# Nanobody variants against a bacterial rhodanese-related sulfurtransferase

A tyrosine on a beta strand, with a tryptophan, arginines and many acidic residues nearby, marks this site on a bacterial rhodanese-related sulfurtransferase. All structures and binding outcomes here are predictions, and none has been checked by experiment.

Target sequence: MQLIEWMQEWVAKNCNGDWEHNQNFTITTIDNPGWSITVNLVDTDLEEKLFTTIDYDKSETDWYYCRVKNGRFEADGGVRNLVDMIHVFIKWAES

Starting nanobody: DVQLQASGGGSVQAGGSLRLSCVASQNLLRFYILGWYRQVPGSQRERVALILNGRTYYAGSVEGRFTISRDNAKNSIYLQMNNLKPEDSAVYYCRARGSTTYWGQGTQVTVSS

Co-folded model of the target and the binder:
């Protein structure tokens, strides 16, 4: 399944009349340059799922950090690391 | 050009505390990533703590004991180190990353058993 289609279906699965109204899946650029992903996990099947923090920093252009904290999946990474961070989320969600 | 001046290192007994400071020559709001790293002789420099996109990240070995913070009015980054252990002994470097990366010159921390 393509990454975008997977995210679409995961979001659709978690629409329950309440969850989807709070900007609960956000992907944005950041000033470094890079990307940030935030996913609200409250009321989803991932809310109680354990996540091992990822701390990857090879260079100024190849880095990402992923964690779960306060009911949110939070990831930040370099300009070419968006796909890496999406893969981390998908792999975790399917594990 | 940006200069980072690190200070606050020293010698302390295990269980003690130190606070490191890093003063930037320019406004900290220019930088997306602010952090502290450490290096022992013969090893690669390792991340200790980071401020990134309003979030803090810590190495597992220091989480719960160290706190990174910033004071934008003083253009300063801090690392509060509590319950220090001999394995925390290292040269500590501050880092600021925006469009390019700047490093401080380091400050030595030595923890005696």
């Amino acid at each position: 399944m393509q990454l975008i289609e997977w995210m679409q279906e995961w979001v659709a699965k978690n629409c329950n009349g309440d969850w989807e109204h709070n900007q609960n899946f956000t992907i944005t650029t950041i000033d470094n340059p890079g990307w940030s992903i935030t996913v609200n996990l409250v009321d989803t099947d991932l809310e109680e799922k354990l996540f091992t923090t990822i701390d990857y920093d090879k260079s100024e252009t190849d880095w990402y950090y992923c964690r779960v904290k306060n009911g949110r999946f939070e990831a930040d990474g370099g300009v070419r690391n968006l796909v890496d961070m999406i893969h981390v989320f998908i792999k975790w969600a399917e594990s | 050009d940006v200069q980072l001046q690190a200070s606050g290192g020293g010698s302390v007994q295990a269980g003690g505390s130190l606070r490191l400071s890093c003063v930037a020559s320019q406004n900290l709001l220019r930088f997306y990533i602010l952090g502290w790293y450490r290096q022992v002789p013969g090893s690669q420099r390792e991340r200790v703590a980071l401020i990134l996109n309003g979030r803090t990240y810590y190495a597992g070995s220091v989480e719960g004991r160290f706190t990174i913070s910033r004071d934008n009015a003083k253009n300063s980054i801090y690392l509060q180190m509590n319950n220090l252990k001999p394995e925390d002994s290292a040269v500590y470097y501050c880092r600021a990353r925006g469009s390019t990366t700047y490093w401080g010159q380091g400050t030595q921390v030595t923890v005696s058993s």

Numbering runs sequentially along each chain, not by an antibody scheme. Swaps are always in the nanobody, and each variant is built on and compared with the running best, initially the starting design.

## Tyr32→Arg + Asn53→Tyr

Tyr32 in CDR1 rests against target Ile30, Asp31 and Asn32, while Asn53 in CDR2 hydrogen-bonds to target Ser36 and Asp76. What does swapping both do?

The variant is predicted to bind worse, and no reliable pose emerges. Tyrosine may be too long to reproduce asparagine's hydrogen bonds.

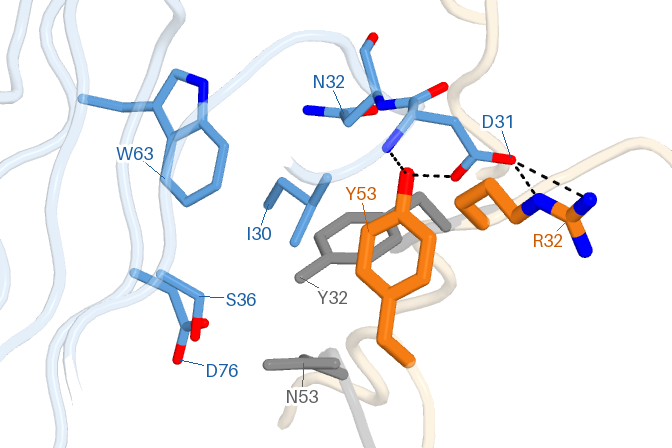
Tyr32→Arg + Asn53→Tyr near target Ile30, Asn32, Ser36 and Asp76, with old side chains gray, new ones orange and target residues blue. Dashes in these pictures mark polar contacts in a single prediction; the text goes by what most predictions agree on, which may be fewer bonds.

## Leu52→Gln + Arg55→Tyr

In CDR2, Leu52 touches target Trp63, Tyr65 and Asp76. Arg55 forms salt bridges with target Glu74 and Asp76, hydrogen-bonds to Thr38 and lies against the like-charged Arg67. How do two neutral replacements fare?

The calculation disfavors them and leaves the pose uncertain. Tyrosine cannot form salt bridges, and glutamine probably suits the aromatic patch less well.

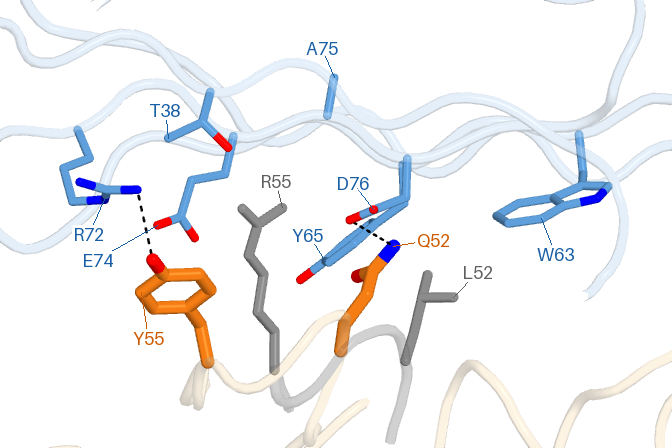
Leu52→Gln + Arg55→Tyr beside target Trp63, Tyr65, Glu74 and Asp76.

## Leu52→Glu + Thr101→Ile

Leu52 meets the target's aromatic pair, and Thr101 in CDR3 hydrogen-bonds to target Glu60 through both backbone and side chain. What follows from these swaps?

A predicted loss follows, without a dependable pose. Glutamate may repel target Asp76, and isoleucine lacks threonine's hydroxyl.

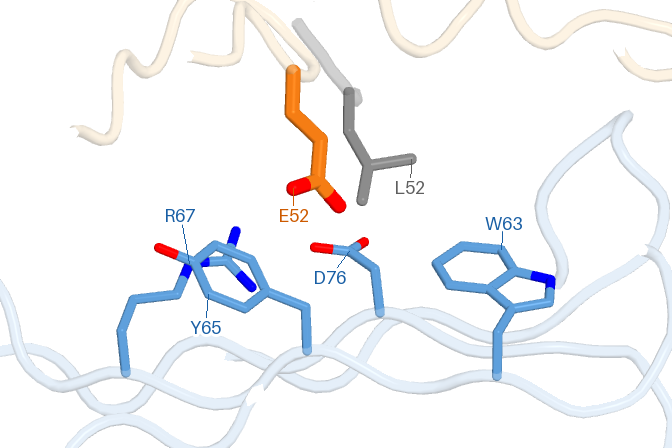
Leu52→Glu near target Trp63, Tyr65 and Asp76.

## Asn53→Tyr + Arg55→Lys + Arg97→Pro

Asn53 and Arg55 both engage target Asp76, while Arg97 in CDR3 pairs with target Asp57 and touches Glu60. How does this trio compare?

It is computed to be unfavorable, and its placement is unresolved. Lysine keeps the charge at 55, but proline removes a salt bridge and may distort CDR3.

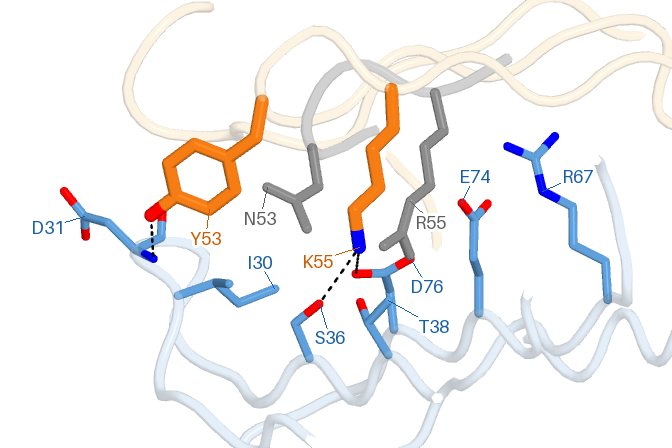
Asn53→Tyr + Arg55→Lys near target Ser36, Thr38, Glu74 and Asp76.

## Tyr32→Trp + Tyr57→Arg + Arg97→Glu

Tyr32 contacts the target's Ile30–Asn32 stretch, and Arg97 pairs with target Asp57. Tyr57 in CDR2 lies against target Tyr65 and Arg67 and hydrogen-bonds to Asp76. Which way does the prediction move?

Affinity is expected to fall, and no trustworthy pose results. Repulsion is plausible twice: Arg57 near target Arg67, and Glu97 near target Asp57.

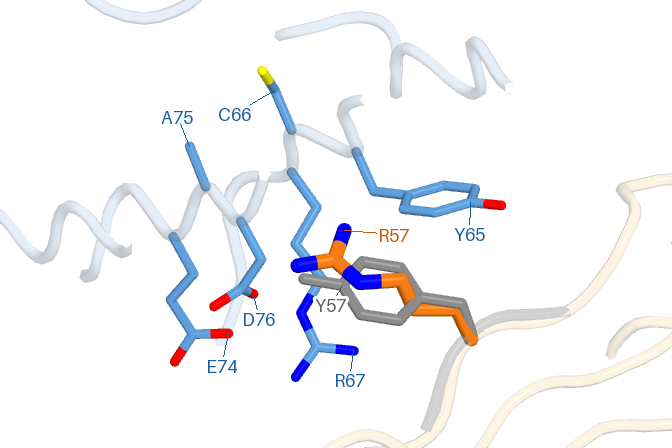
Tyr57→Arg, overlaid on the earlier pose, near target Tyr65, Arg67 and Asp76.

## Ile33→Leu + Asn53→Tyr

Ile33 in CDR1 touches target Asn32 and Trp63, and Asn53 bonds to target Ser36 and Asp76. What happens with an isomer at one position and a ring at the other?

Predicted binding worsens, with no clear pose. Every variant carrying Tyr53 has lost ground, which casts suspicion on it, though it never appears alone.

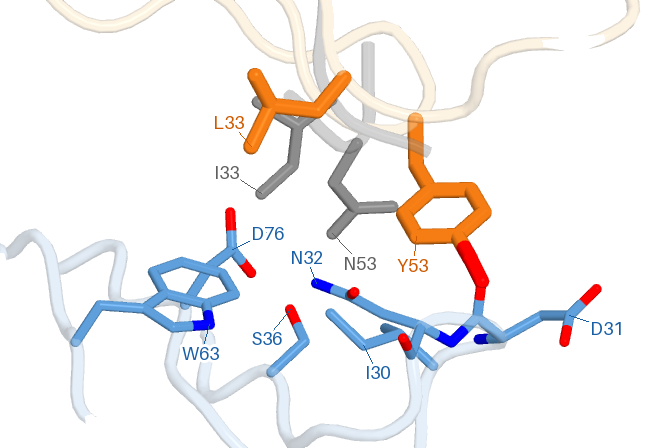
Ile33→Leu + Asn53→Tyr near target Asn32, Ser36, Trp63 and Asp76.

## Leu52→Lys + Arg95→Asp

Leu52 reaches target Trp63, Tyr65 and Asp76, while Arg95 in CDR3 forms a salt bridge with target Asp57. How does rearranging charge work out?

The calculation disfavors it and cannot place the binder confidently. Lysine might reach target Asp76, but aspartate probably turns the attraction at 95 into repulsion.

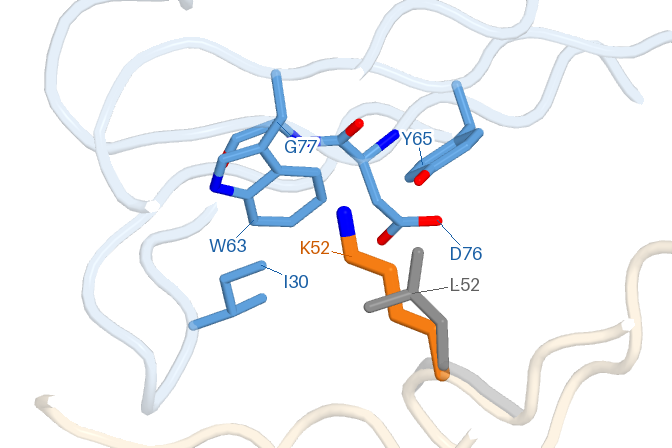
Leu52→Lys, overlaid on the earlier pose, near target Trp63, Tyr65 and Asp76.

## Tyr32→Thr + Leu52→Phe + Arg55→Leu

These positions contact target Ile30, the aromatic pair and the Glu74/Asp76 pair, respectively. What do the new side chains bring?

They bring a predicted loss and an unsettled pose. Leucine gives up Arg55's salt bridges, and phenylalanine may crowd the target's rings.

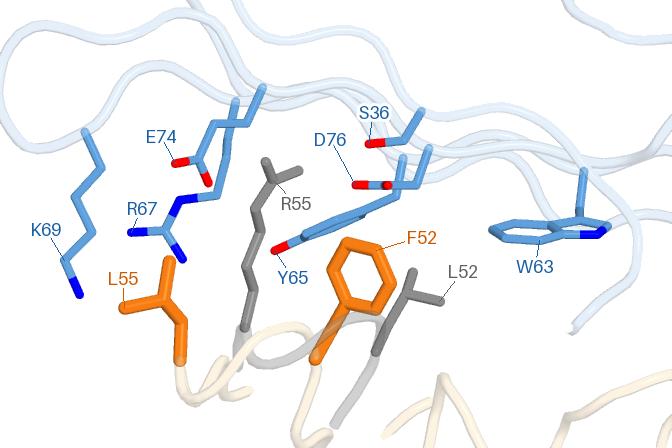
Leu52→Phe + Arg55→Leu near target Trp63, Tyr65, Glu74 and Asp76.

## Ile33→Thr + Gly98→Asn

Ile33 leans on target Asn32 and Trp63, whereas Gly98 in CDR3 only grazes target Asn32. What is the effect of two polar replacements?

They are expected to reduce affinity, and the pose is unreliable. Threonine may offer the tryptophan too little nonpolar surface.

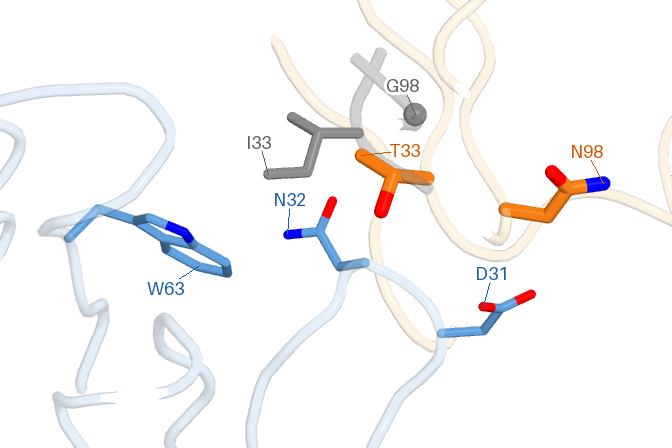
Ile33→Thr + Gly98→Asn beside target Asp31, Asn32 and Trp63.

## Tyr57→Arg + Gly98→Asp

Tyr57 covers target Tyr65 and Arg67, and Gly98 brushes target Asn32. How are opposite charges received here?

The pair is computed to be unfavorable, with no credible pose. Each may meet a like charge on the target, Arg67 and Asp31 respectively.

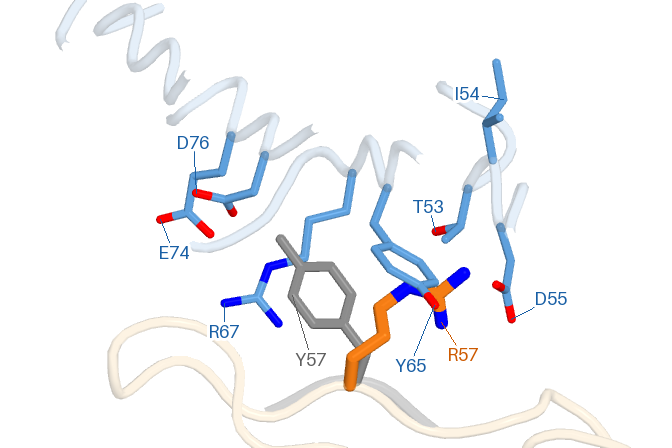
Tyr57→Arg, overlaid on the earlier pose, near target Thr53, Tyr65 and Arg67.

## Tyr32→Leu + Leu52→Val + Gly98→Tyr

Tyr32 and Gly98 both border target Asn32, and Leu52 meets the aromatic pair. What comes of shrinking two side chains and adding a ring?

The predicted gain is large, and this variant becomes the running best. Tyr98 lies against target Asp31 and hydrogen-bonds to it, Leu32 keeps target Ile30 and Asn32, and Val52 keeps target Tyr65. Tyr57 picks up target Thr53, while Asn53 loses its bond to target Ser36 and Thr101 packs less against target Glu60. The smaller Leu32 may make room for Tyr98, but no swap can be credited separately.

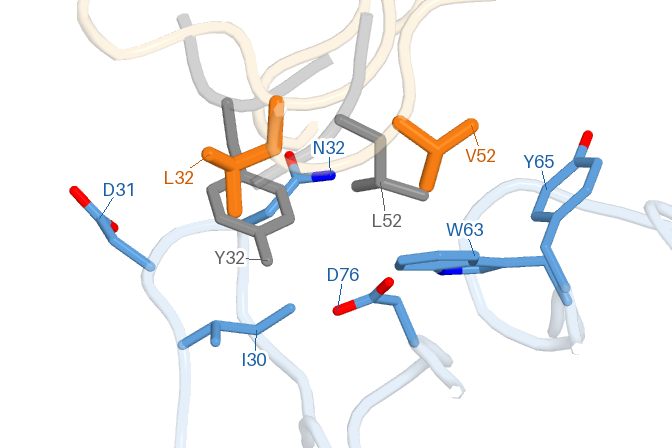
Tyr32→Leu + Leu52→Val near target Ile30, Asn32, Trp63 and Tyr65.

## Leu32→Tyr + Tyr98→Gly + Thr100→Gly

Leu32 touches target Ile30 and Asn32, Tyr98 bonds to target Asp31, and Thr100 in CDR3 skims target Glu60. What happens with two reversions and an extra glycine?

The variant is predicted to bind far worse and has no reliable pose. Val52 seems insufficient to sustain the gain, although Gly100 could also be loosening CDR3.

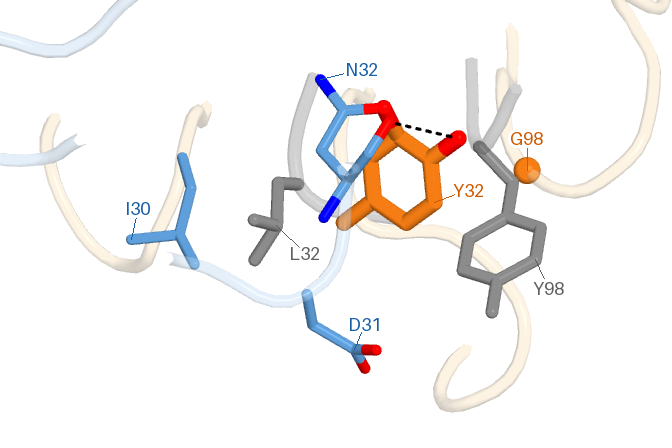
Leu32→Tyr + Tyr98→Gly beside target Ile30, Asp31 and Asn32.

## Tyr57→Phe + Tyr98→Gln

Tyr57 now contacts target Thr53, Tyr65 and Arg67, while Tyr98 engages target Asp31. How does exchanging both tyrosines turn out?

The calculation strongly disfavors it. Phe57 keeps target Thr53 and Tyr65 but loses Arg67. Gln98 bonds to the backbone of target Asp31 without packing against it. The lost packing may outweigh small gains elsewhere, including a restored bond from Arg55 to target Thr38.

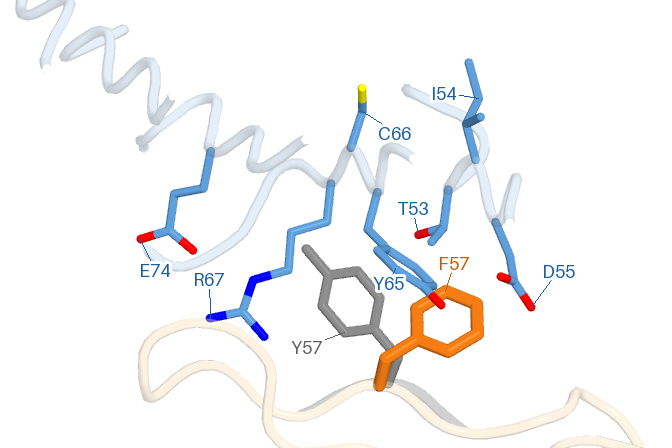
Tyr57→Phe near target Thr53, Tyr65 and Arg67.

## Leu29→Ser + Thr100→Lys

Leu29 in CDR1 has no lasting target contact, and Thr100 only skims target Glu60. What can such peripheral swaps do?

They are expected to enhance affinity, and both join the running best. Ser29 stays clear of the target and Lys100 remains marginal, so their own contacts do not explain the gain. A loop adjustment might: Ser99 gains a backbone hydrogen bond with target Asn32, while Thr101 and Val52 regain packing on target Glu60 and Asp76, respectively. Arg97 loses contact with target Ser59 and Trp63.

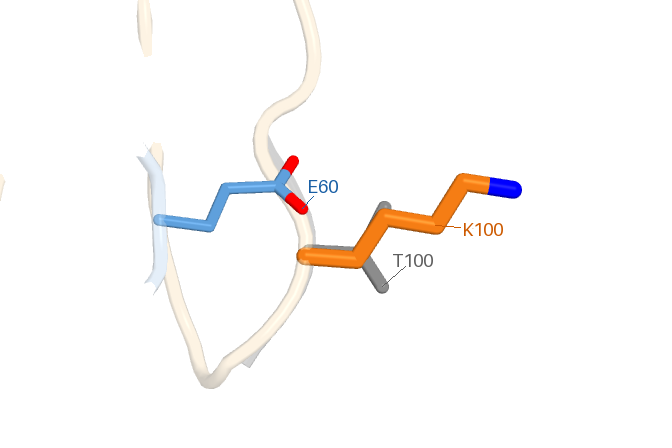
Thr100→Lys beside target Glu60.

## Leu32→Phe + Arg97→Lys

Leu32 now rests on target Ile30 and Asp31, while Arg97 pairs with target Asp57 and touches Glu60. How do chemically similar replacements perform?

The result is a large predicted loss. Phe32 adds contact with target Asn32. Lys97 touches target Trp63 and moves its salt bridge from Asp57 to Glu60, against which Thr101 stops packing. Leaving Asp57 may be costly, or the ring may crowd Tyr98.

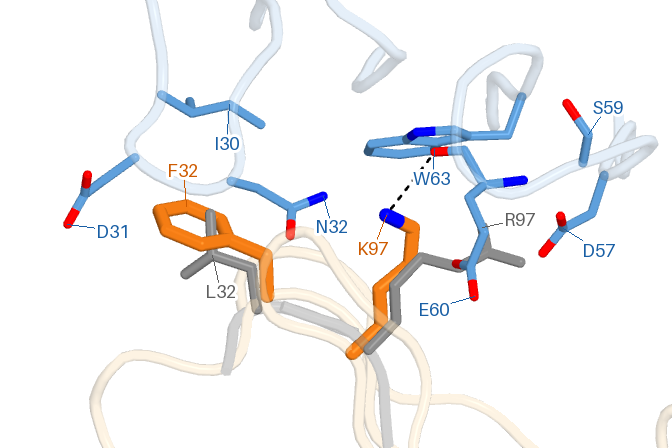
Leu32→Phe + Arg97→Lys near target Ile30, Asn32, Asp57 and Glu60.

## Tyr57→Val + Tyr98→Asn

Tyr57 spans target Thr53, Tyr65 and Arg67, and Tyr98 covers target Asp31 and Asn32. What do shorter side chains yield?

Predicted binding is far worse, and the pose becomes uncertain. Neither replacement is likely to cover as much surface as tyrosine.

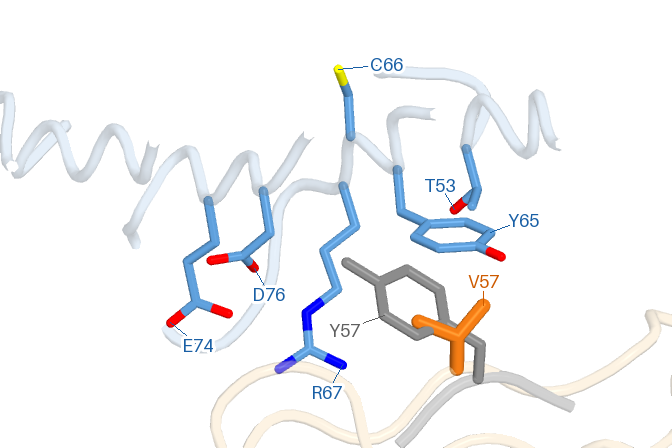
Tyr57→Val near target Thr53, Tyr65 and Arg67.

## What this target wants from a binder

The best design carries Leu29→Ser + Tyr32→Leu + Leu52→Val + Gly98→Tyr + Thr100→Lys. It is predicted to bind far better than the start, with moderate confidence in the modelled interface.

Final nanobody: DVQLQASGGGSVQAGGSLRLSCVASQNLSRFLILGWYRQVPGSQRERVALIVNGRTYYAGSVEGRFTISRDNAKNSIYLQMNNLKPEDSAVYYCRARYSKTYWGQGTQVTVSS

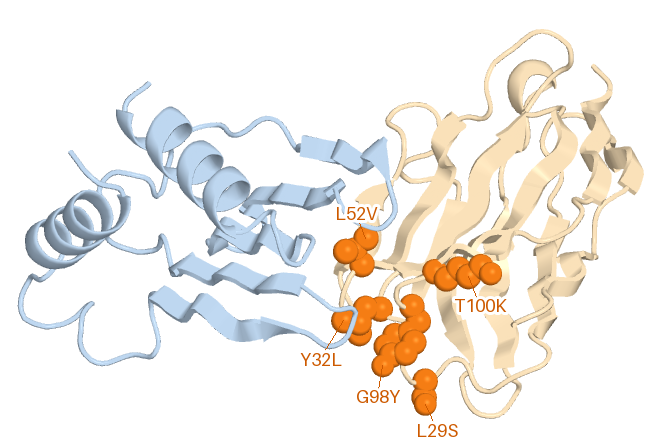
The final complex, with the target pale blue, the binder pale orange and side chains that differ from the start as orange spheres.

The predictions favor arginines facing the target's acids: binder Arg55 at Glu74 and Asp76, Arg95 and Arg97 at Asp57, Arg47 at Asp55, and Arg30 at Asp31. They also favor aliphatic side chains, with binder Leu32 on target Ile30, Ile33 on Trp63, and Leu50 and Val52 on Tyr65. Binder Tyr57 covers target Tyr65 and Arg67, and Tyr98 covers Asp31 and Asn32. Binder Asn53 and Thr101 supply hydrogen bonds to target Asp76 and Glu60.

Because swaps always came in groups, the cautions are inferences. The predictions disfavor replacing binder arginines 55, 95 or 97, even with lysine at 55 or 97, putting rings at 32 or 53, using polar or bulky side chains at 52, and giving up the tyrosines at 57 and 98.